Interviewer: The target is an antitoxin Xre/MbcA/ParS-like toxin-binding domain-containing protein from Bacteria, and the binder is a 65-residue minibinder. Here are the two starting chains.

Target: MSTLTEILSTDKIPAGEVSVFIKEIIQNTGVTEKTLAQAIGMSESQLHRMISKKSGNYRKHTVRPLERIAILVEEARKTLTAKGAKKWLNTPNPYLHDVAPILCLRSDKELEKVLSILASIKYGFPA

Starting binder: PLTLAEILRNNFRYAKRNGANADSPEKKEALRRRLKKMLKALLSQGEYDEDFDKEFDRIFDEEFS

Computed backbone of the complex, before any changes:
């Protein structure tokens, strides 16, 4: 009985919170909705619906790409200034094959790579 | 958040701790070029482009004097 309750409690993300979260990402990164849709692997129409939806829930896997963006944005703003982080996130980076960091978040492995670049900026790059 | 100067000092001190060699003028200039190229790439020349080369060379010369 307790095991079933634990499973059911872990996979419901309120749509209203996701809507607010997407708006905050756009505001904090300066990305277009087109770029954000590309970054998380969905159509612009689907993104517009997620911004508009106020009730219901999403599964964790549906919102995981948005969570990766939030993790990266938070770390970038802690490492660089708020203005510097916005610029850095949107600027093609040679260590990412000339792709902007905000667009390199298709997996947890890609997130780890981008976070390692921030760590290198902060603590030093192996020579 | 870190300033450009703090980022540069952290990276130069890390390089020294890990055996970066500036023992001759030739080796020092090779190190300067390598570290400058690396840091420009890491930072994407974005927010810290107000005179990156000037700040770089000033702090590099302090740390590898």
């Amino acid at each position: 009985m307790s095991t079933l309750t634990e499973i059911l409690s872990t996979d419901k993300i309120p749509a209203g919170e996701v809507s607010v979260f997407i708006k905050e990402i756009i505001q904090n990164t300066g990305v277009t909705e087109k770029t954000l849709a590309q970054a998380i692997g969905m159509s612009e129409s689907q993104l517009h619906r997620m911004i508009s939806k106020k009730s219901g829930n999403y599964r964790k896997h549906t919102v995981r790409p948005l969570e990766r963006i939030a993790i990266l944005v938070e770390e970038a703003r802690k490492t660089l200034t708020a203005k510097g982080a916005k610029k850095w996130l949107n600027t093609p980076n040679p260590y990412l094959h000339d792709v902007a960091p905000i667009l390199c978040l298709r997996s947890d492995k890609e997130l780890e790579k981008v976070l390692s670049i921030l760590a290198s900026i902060k603590y030093g790059f192996p020579a | 958040p870190l300033t450009l100067a703090e980022i540069l000092r952290n990276n130069f001190r890390y390089a020294k701790r890990n055996g970066a060699n500036a023992d001759s003028p030739e080796k020092k200039e090779a190190l300067r070029r390598r570290l400058k190229k690396m840091l420009k790439a890491l930072l994407s020349q974005g927010e810290y482009d107000e005179d990156f080369d000037k700040e770089f060379d000033r702090i590099f010369d302090e740390e590898f004097s």

Which surface of the target does the binder cover?

Designer: It covers a patch built from two target helices and the loops beside them. One helix contributes Lys83, Lys87 and Trp88, the other Ser120, Ile121 and Lys122. Around them lie Leu80, the loop from Thr91 to Tyr95, and the tail from Gly124 to Ala127. The middle is largely greasy, with lysines towards the edges. The binder lays helix 1 along Ile121 and the tail, and helix 2 over Tyr95, Ile121 and Phe125. Its first residues sit near Thr79 and Leu80, and the loop after helix 2 reaches Gly84 and Thr91.

Interviewer: How solid is this picture?

Designer: Both the structures and the shifts in binding we discuss come from computational modelling; nobody has observed them in an experiment.

Interviewer: Start with the binder's Leu42, in the middle of helix 2. What does L42N do?

Designer: It ranks worse than the parent, which here is the starting design. Leu42 rests against the target's Tyr95, Ser120, Ile121 and Phe125, while its backbone hydrogen-bonds Trp88 and Asn93. Asn42 still hydrogen-bonds those two, but touches only Trp88 and Ile121. A polar side chain probably suits this greasy pocket poorly. The parent keeps Leu42.

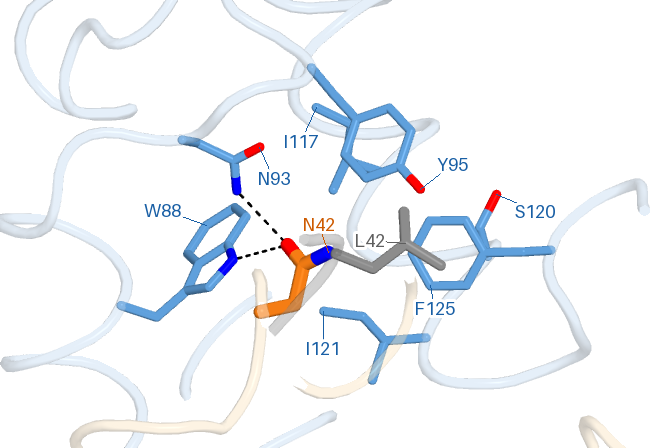
Close-up of L42N, with the old side chain in gray, the new one in orange and target residues including Trp88, Asn93, Tyr95 and Ile121 in blue. In every panel, a dashed line is a polar contact in that particular model; the text counts only contacts that most of the models share.

Interviewer: Next, N11H, on the face of helix 1 that meets the target's tail.

Designer: This variant ranks far better and becomes the new parent. The side chain of Asn11 hydrogen-bonds the backbone of the target's Ile121 and Phe125. His11 instead bonds the backbone of Ser120, Ile121 and Gly124, and still lies against Gly124. The likely benefit is a larger side chain that remains polar enough to bond with exposed backbone.

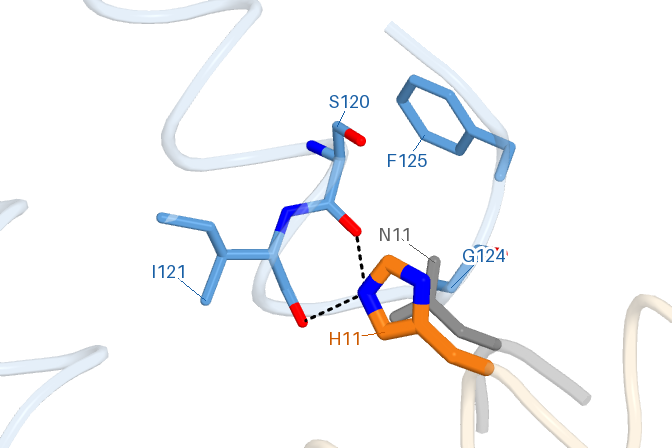
Close-up of N11H beside the target's Ser120, Ile121, Gly124 and Phe125.

Interviewer: Two mutations together now: N10D on helix 1 and E47W in the loop after helix 2.

Designer: The pair is predicted to be strongly harmful, ranking far worse than the parent. Asn10 bonds the backbone of the target's Lys122 through its side chain, and Glu47 sits against Gly84. With both changed, the model can't place the binder with confidence, so there are no new contacts to read. Tryptophan's bulk at position 47 may contribute, but the two effects can't be separated. Neither mutation is kept.

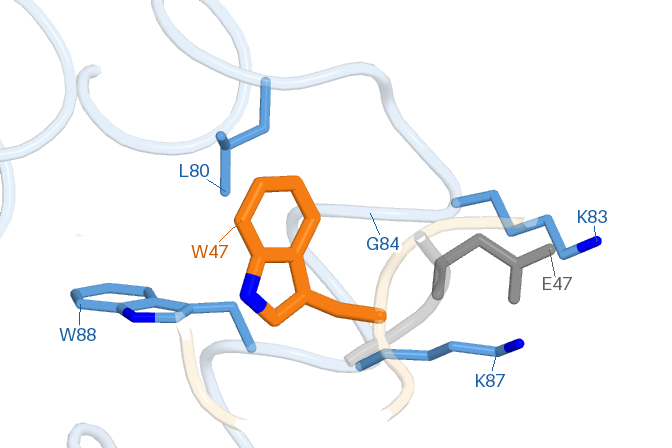
Close-up of E47W near the target's Lys83, Gly84, Lys87 and Trp88.

Interviewer: And A41P, in helix 2, combined with E47L?

Designer: That variant scores below the parent. Ala41 touches the target's Pro94 and Tyr95; Pro41 keeps only Pro94. Leu47 trades Gly84 for Lys87 and Trp88, which looks like a gain, yet neighbouring Leu42 loses its backbone hydrogen bonds to Trp88 and Asn93. Proline tends to disturb helices, which could account for that loss, though the pair leaves the blame unassigned. The parent stands.

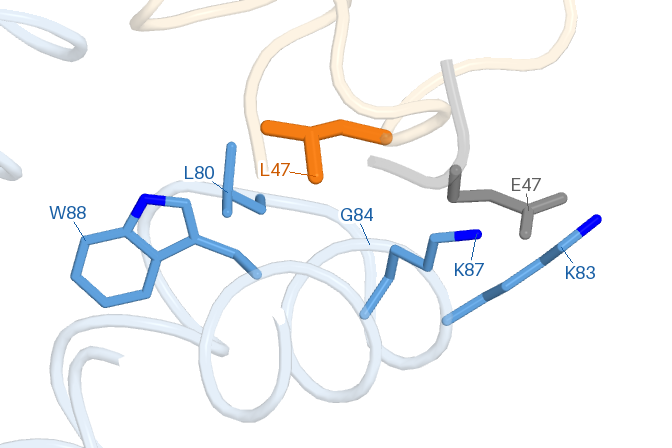
Close-up of E47L with the target's Gly84, Lys87 and Trp88.

Interviewer: Back to position 42 with a greasy replacement, L42I.

Designer: It ranks worse. Ile42 still meets the target's Tyr95 and Ile121, and its backbone still bonds Trp88, but the bond to Asn93 goes. Gln45 and Asp49 both pick up Lys87, without rescuing the score. Isoleucine is as greasy as leucine but branches closer to the backbone, so shape may matter here as well as polarity. Leu42 remains.

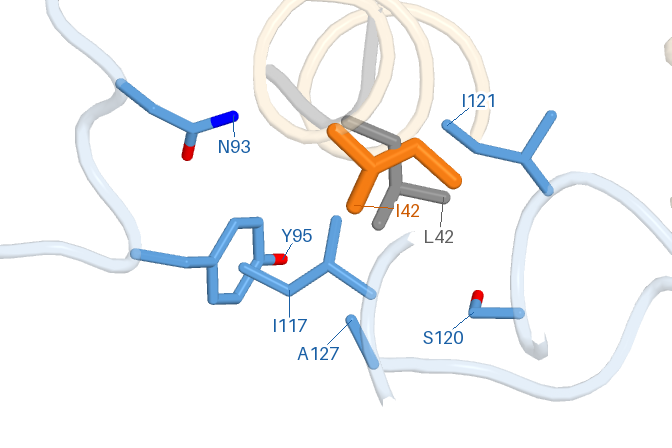
Close-up of L42I among the target's Asn93, Tyr95, Ser120 and Ile121.

Interviewer: What about Y14W, further along helix 1?

Designer: There is essentially no change. Tyr14 lies against the target's Gly124, Phe125 and Pro126, and Trp14 touches the same three. One large aromatic ring seems able to stand in for the other. With no gain, the parent keeps Tyr14.

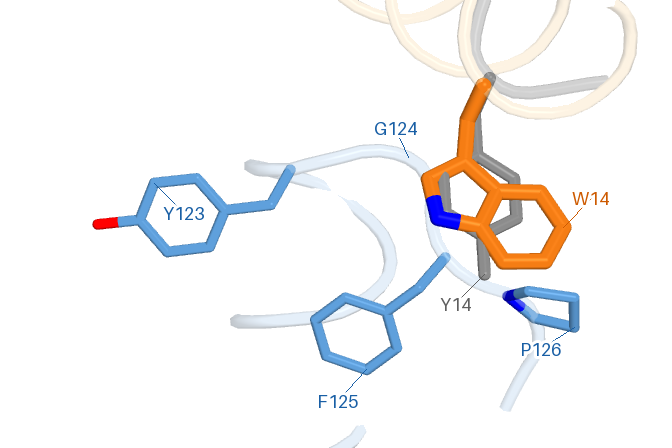
Close-up of Y14W against the target's Gly124, Phe125 and Pro126.

Interviewer: Then P1D, at the very start of the binder, with S44L in the loop after helix 2.

Designer: Together they are predicted to destabilize the complex badly, and the variant ranks far worse. In the parent, Pro1 rests on the target's Leu80, while Ser44 touches Thr91 and hydrogen-bonds Asn93. The model finds no reliable placement for the variant. A charged Asp1 is a poor match for greasy Leu80, which may be part of the answer, but nothing here isolates either mutation. Both are dropped.

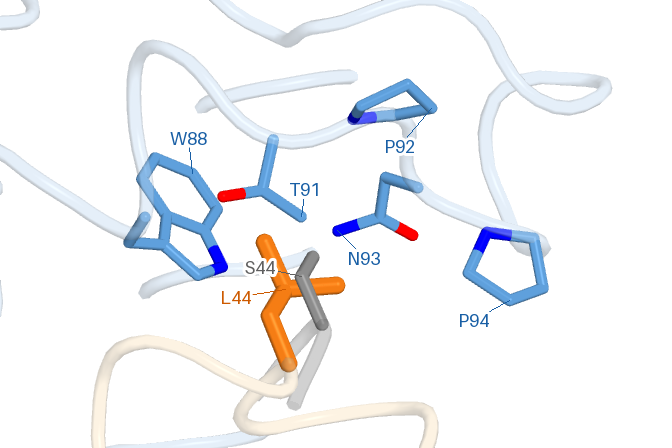
Close-up of S44L near the target's Thr91, Asn93 and Pro94.

Interviewer: Position 14 again, this time Y14E.

Designer: Worse than the parent. Glu14 still reaches the target's Gly124 and Phe125 but loses Pro126. Nearby, Met38 also lets go of Pro126, and His11 loses its bond to the backbone of Gly124. A charged side chain without a ring probably makes a weaker partner for Phe125 and Pro126. Tyr14 stays.

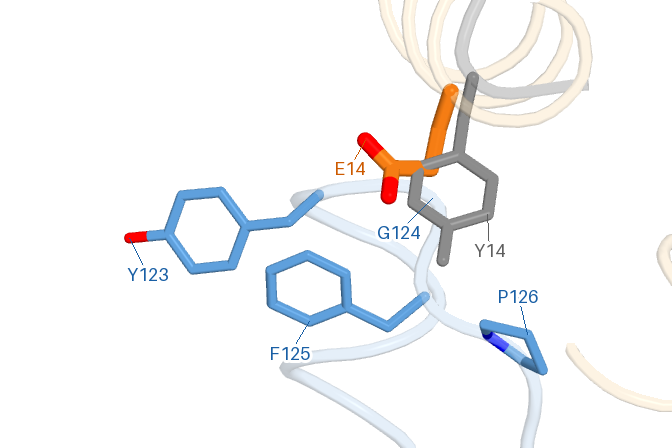
Close-up of Y14E against the target's Gly124, Phe125 and Pro126.

Interviewer: I7M swaps one greasy residue for another on helix 1. How does it fare?

Designer: It ranks far worse. Ile7 sits on the target's Ile121, and so does Met7. The only listed loss is His11's bond to the backbone of Gly124, which seems small beside so large a drop. The contacts don't explain the result. The parent retains Ile7.

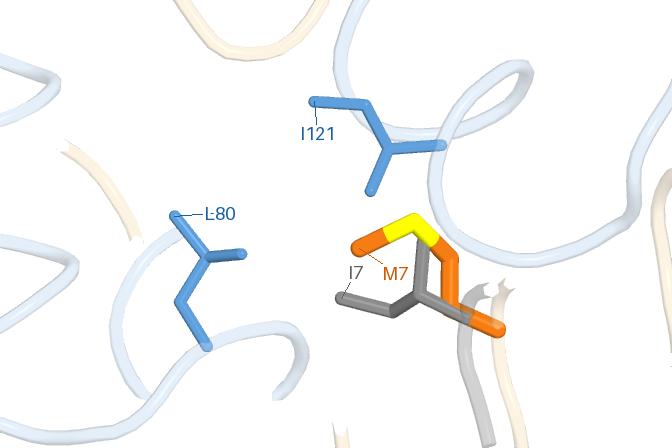
Close-up of I7M beside the target's Leu80 and Ile121.

Interviewer: Now two tyrosines at once, P1Y and A41Y.

Designer: The variant scores below the parent, even though its contacts grow. Tyr1 gains a backbone-to-backbone hydrogen bond with the target's Lys78 and touches Thr81 as well as Leu80. Tyr41 keeps Pro94 and Tyr95, with a backbone bond to Asn93. Those additions don't explain the lower rank, and the pair doesn't show which tyrosine costs more. Neither is carried forward.

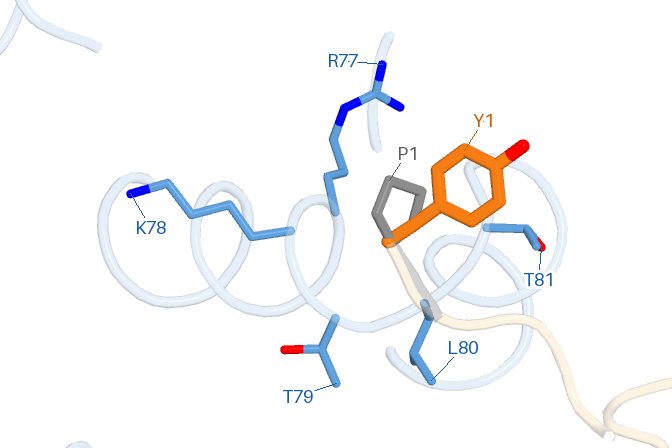
Close-up of P1Y near the target's Lys78, Thr79, Leu80 and Thr81.

Interviewer: At position 42, what happens with L42M?

Designer: It comes out level with the parent. Met42 keeps the backbone bonds to the target's Trp88 and Asn93 and the contacts with Tyr95 and Ile121, then adds Ser120, Pro126 and Ala127. Methionine is greasy and flexible, which may let it settle where leucine does. The extra contacts bring no predicted advantage, so Leu42 is kept.

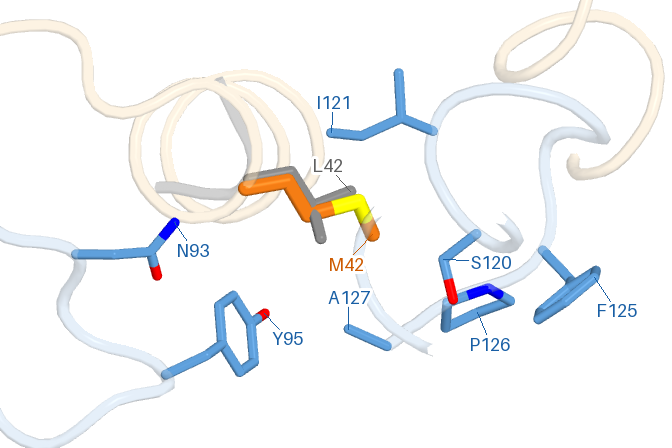
Close-up of L42M among the target's Tyr95, Ile121, Pro126 and Ala127.

Interviewer: And L42F, paired with P1Y?

Designer: Far worse. The parent's Pro1 contact with Leu80 and Leu42's contacts with Tyr95 and Ile121 can't be compared with new ones, because the modelled variant has no dependable placement. Phenylalanine's rigid ring may be too bulky at position 42, but P1Y is present too, so that remains a guess. The parent is unchanged.

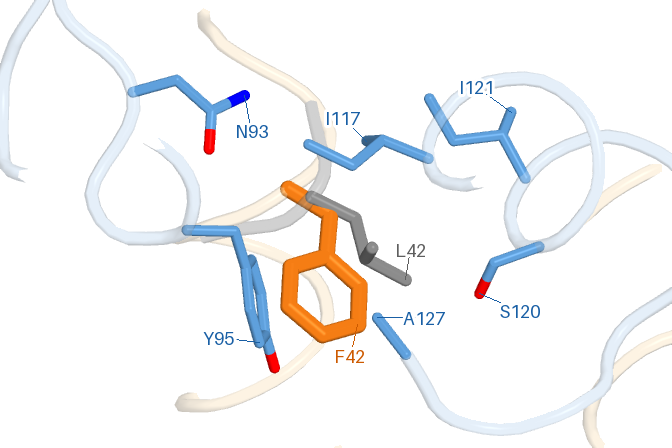
Close-up of L42F, laid onto the parent's pose, near the target's Asn93, Tyr95 and Ile121.

Interviewer: Consider the loop after helix 2, with E47A and Y48V together.

Designer: This variant ranks better and becomes the new parent, carrying both mutations along with N11H. Glu47 touches the target's Gly84, whereas Ala47 meets Trp88. Tyr48 only grazes Leu80 and Thr81, and Val48 has no lasting contact. Two hydrogen bonds to Asn93 also vanish, one from Leu42's backbone and one from Ser44's side chain. On contacts alone, I wouldn't expect an improvement, and the credit can't be divided between the two.

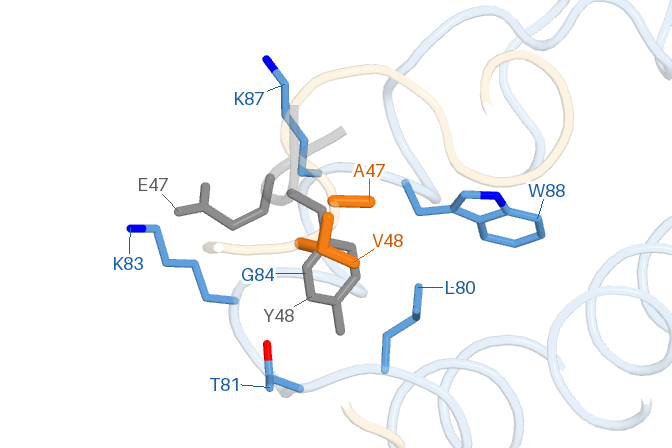
Close-up of E47A and Y48V near the target's Leu80, Gly84, Lys87 and Trp88.

Interviewer: How about M38E, at the edge of helix 2?

Designer: It is predicted to be harmless, about equal to the parent. Met38 touches the target's Pro126, while Glu38 just brushes Tyr95. His11 exchanges its bond to the backbone of Gly124 for one to Ile121, and Leu42's backbone regains Asn93. Position 38 probably contributes little, since even a charge is tolerated. Met38 stays in the parent.

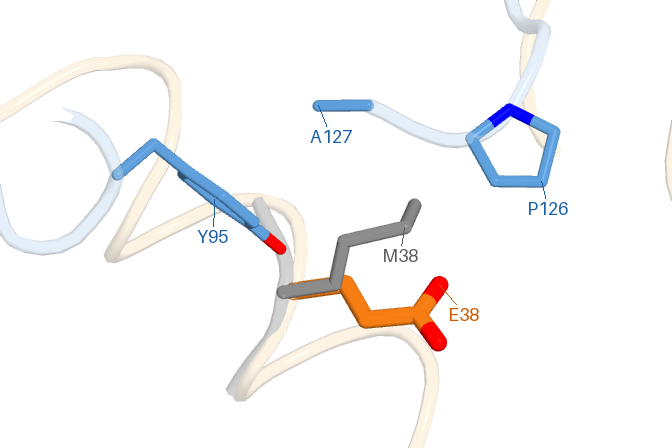
Close-up of M38E near the target's Tyr95, Pro126 and Ala127.

Interviewer: Next, Y14Q with L42N.

Designer: The pair is predicted to be severely harmful and ranks far worse. The parent's Tyr14 covers Gly124, Phe125 and Pro126, and Leu42 covers Tyr95, Ser120 and Ile121. The variant can't be placed with confidence. Both mutations put polar groups against greasy target residues, a plausible cause, though their shares are unknown. Neither is adopted.

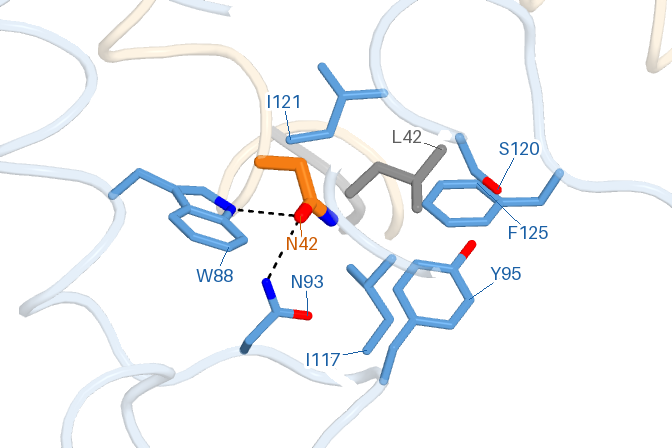
Close-up of L42N among the target's Trp88, Asn93, Tyr95 and Ile121.

Interviewer: And L2I near the start of the chain, with L43M in helix 2?

Designer: Worse than the parent. Ile2 still touches the target's Lys122 and gains Thr79 as a neighbour, but the backbone-to-backbone hydrogen bond with Thr79 is gone. Met43 stays on Ile121, as Leu43 does. Elsewhere, Pro1 leaves Leu80 and Met38 leaves Pro126. The lost backbone bond may matter, but the pair doesn't settle which mutation is responsible.

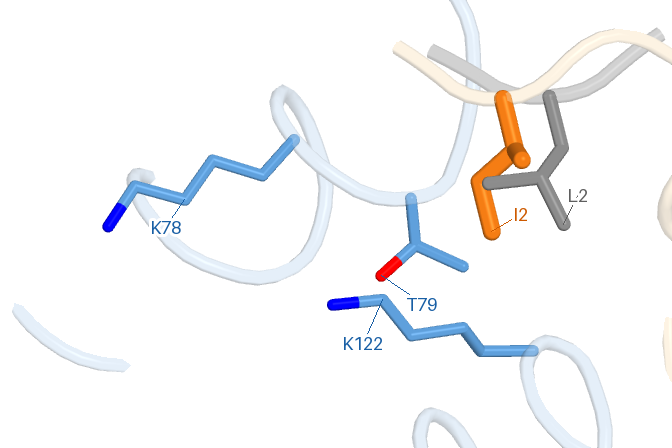
Close-up of L2I beside the target's Lys78, Thr79 and Lys122.

Interviewer: So which design stands at the end?

Designer: The parent with N11H, E47A and Y48V. It ranks far better than the starting design, and its predicted interface is confident.

Final binder: PLTLAEILRNHFRYAKRNGANADSPEKKEALRRRLKKMLKALLSQGAVDEDFDKEFDRIFDEEFS

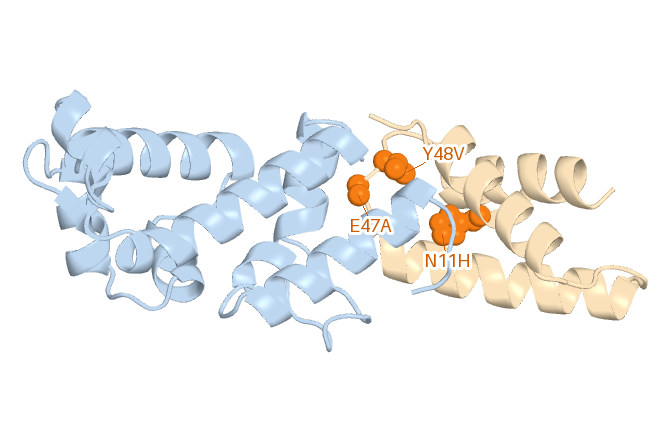
The whole final complex, with the target in pale blue, the binder in pale orange and the side chains that differ from the start as orange spheres.

Interviewer: What does this target want from a binder?

Designer: The predictions favor a greasy core on Ile121 and Tyr95. Position 42 does best with leucine or methionine; asparagine and isoleucine each rank worse there. Position 7 favors isoleucine, since methionine is costly for reasons the contacts don't show. Position 14 wants a large aromatic ring, tyrosine or tryptophan, against Phe125 and Pro126, and glutamate should be avoided.

Position 11 needs a polar side chain that reaches the backbone around Ser120 to Gly124, and histidine is clearly favored over asparagine. Position 38 is forgiving. At positions 47 and 48, alanine and valine help as a pair, while leucine or tryptophan at 47 appears only in losing pairs.

The remaining advice is more tentative, because those mutations were only tried in combination. Keeping Pro1, Leu2, Asn10, Ala41, Leu43 and Ser44 is the cautious choice. More contacts alone are no guide: several variants gain them without being predicted to bind better.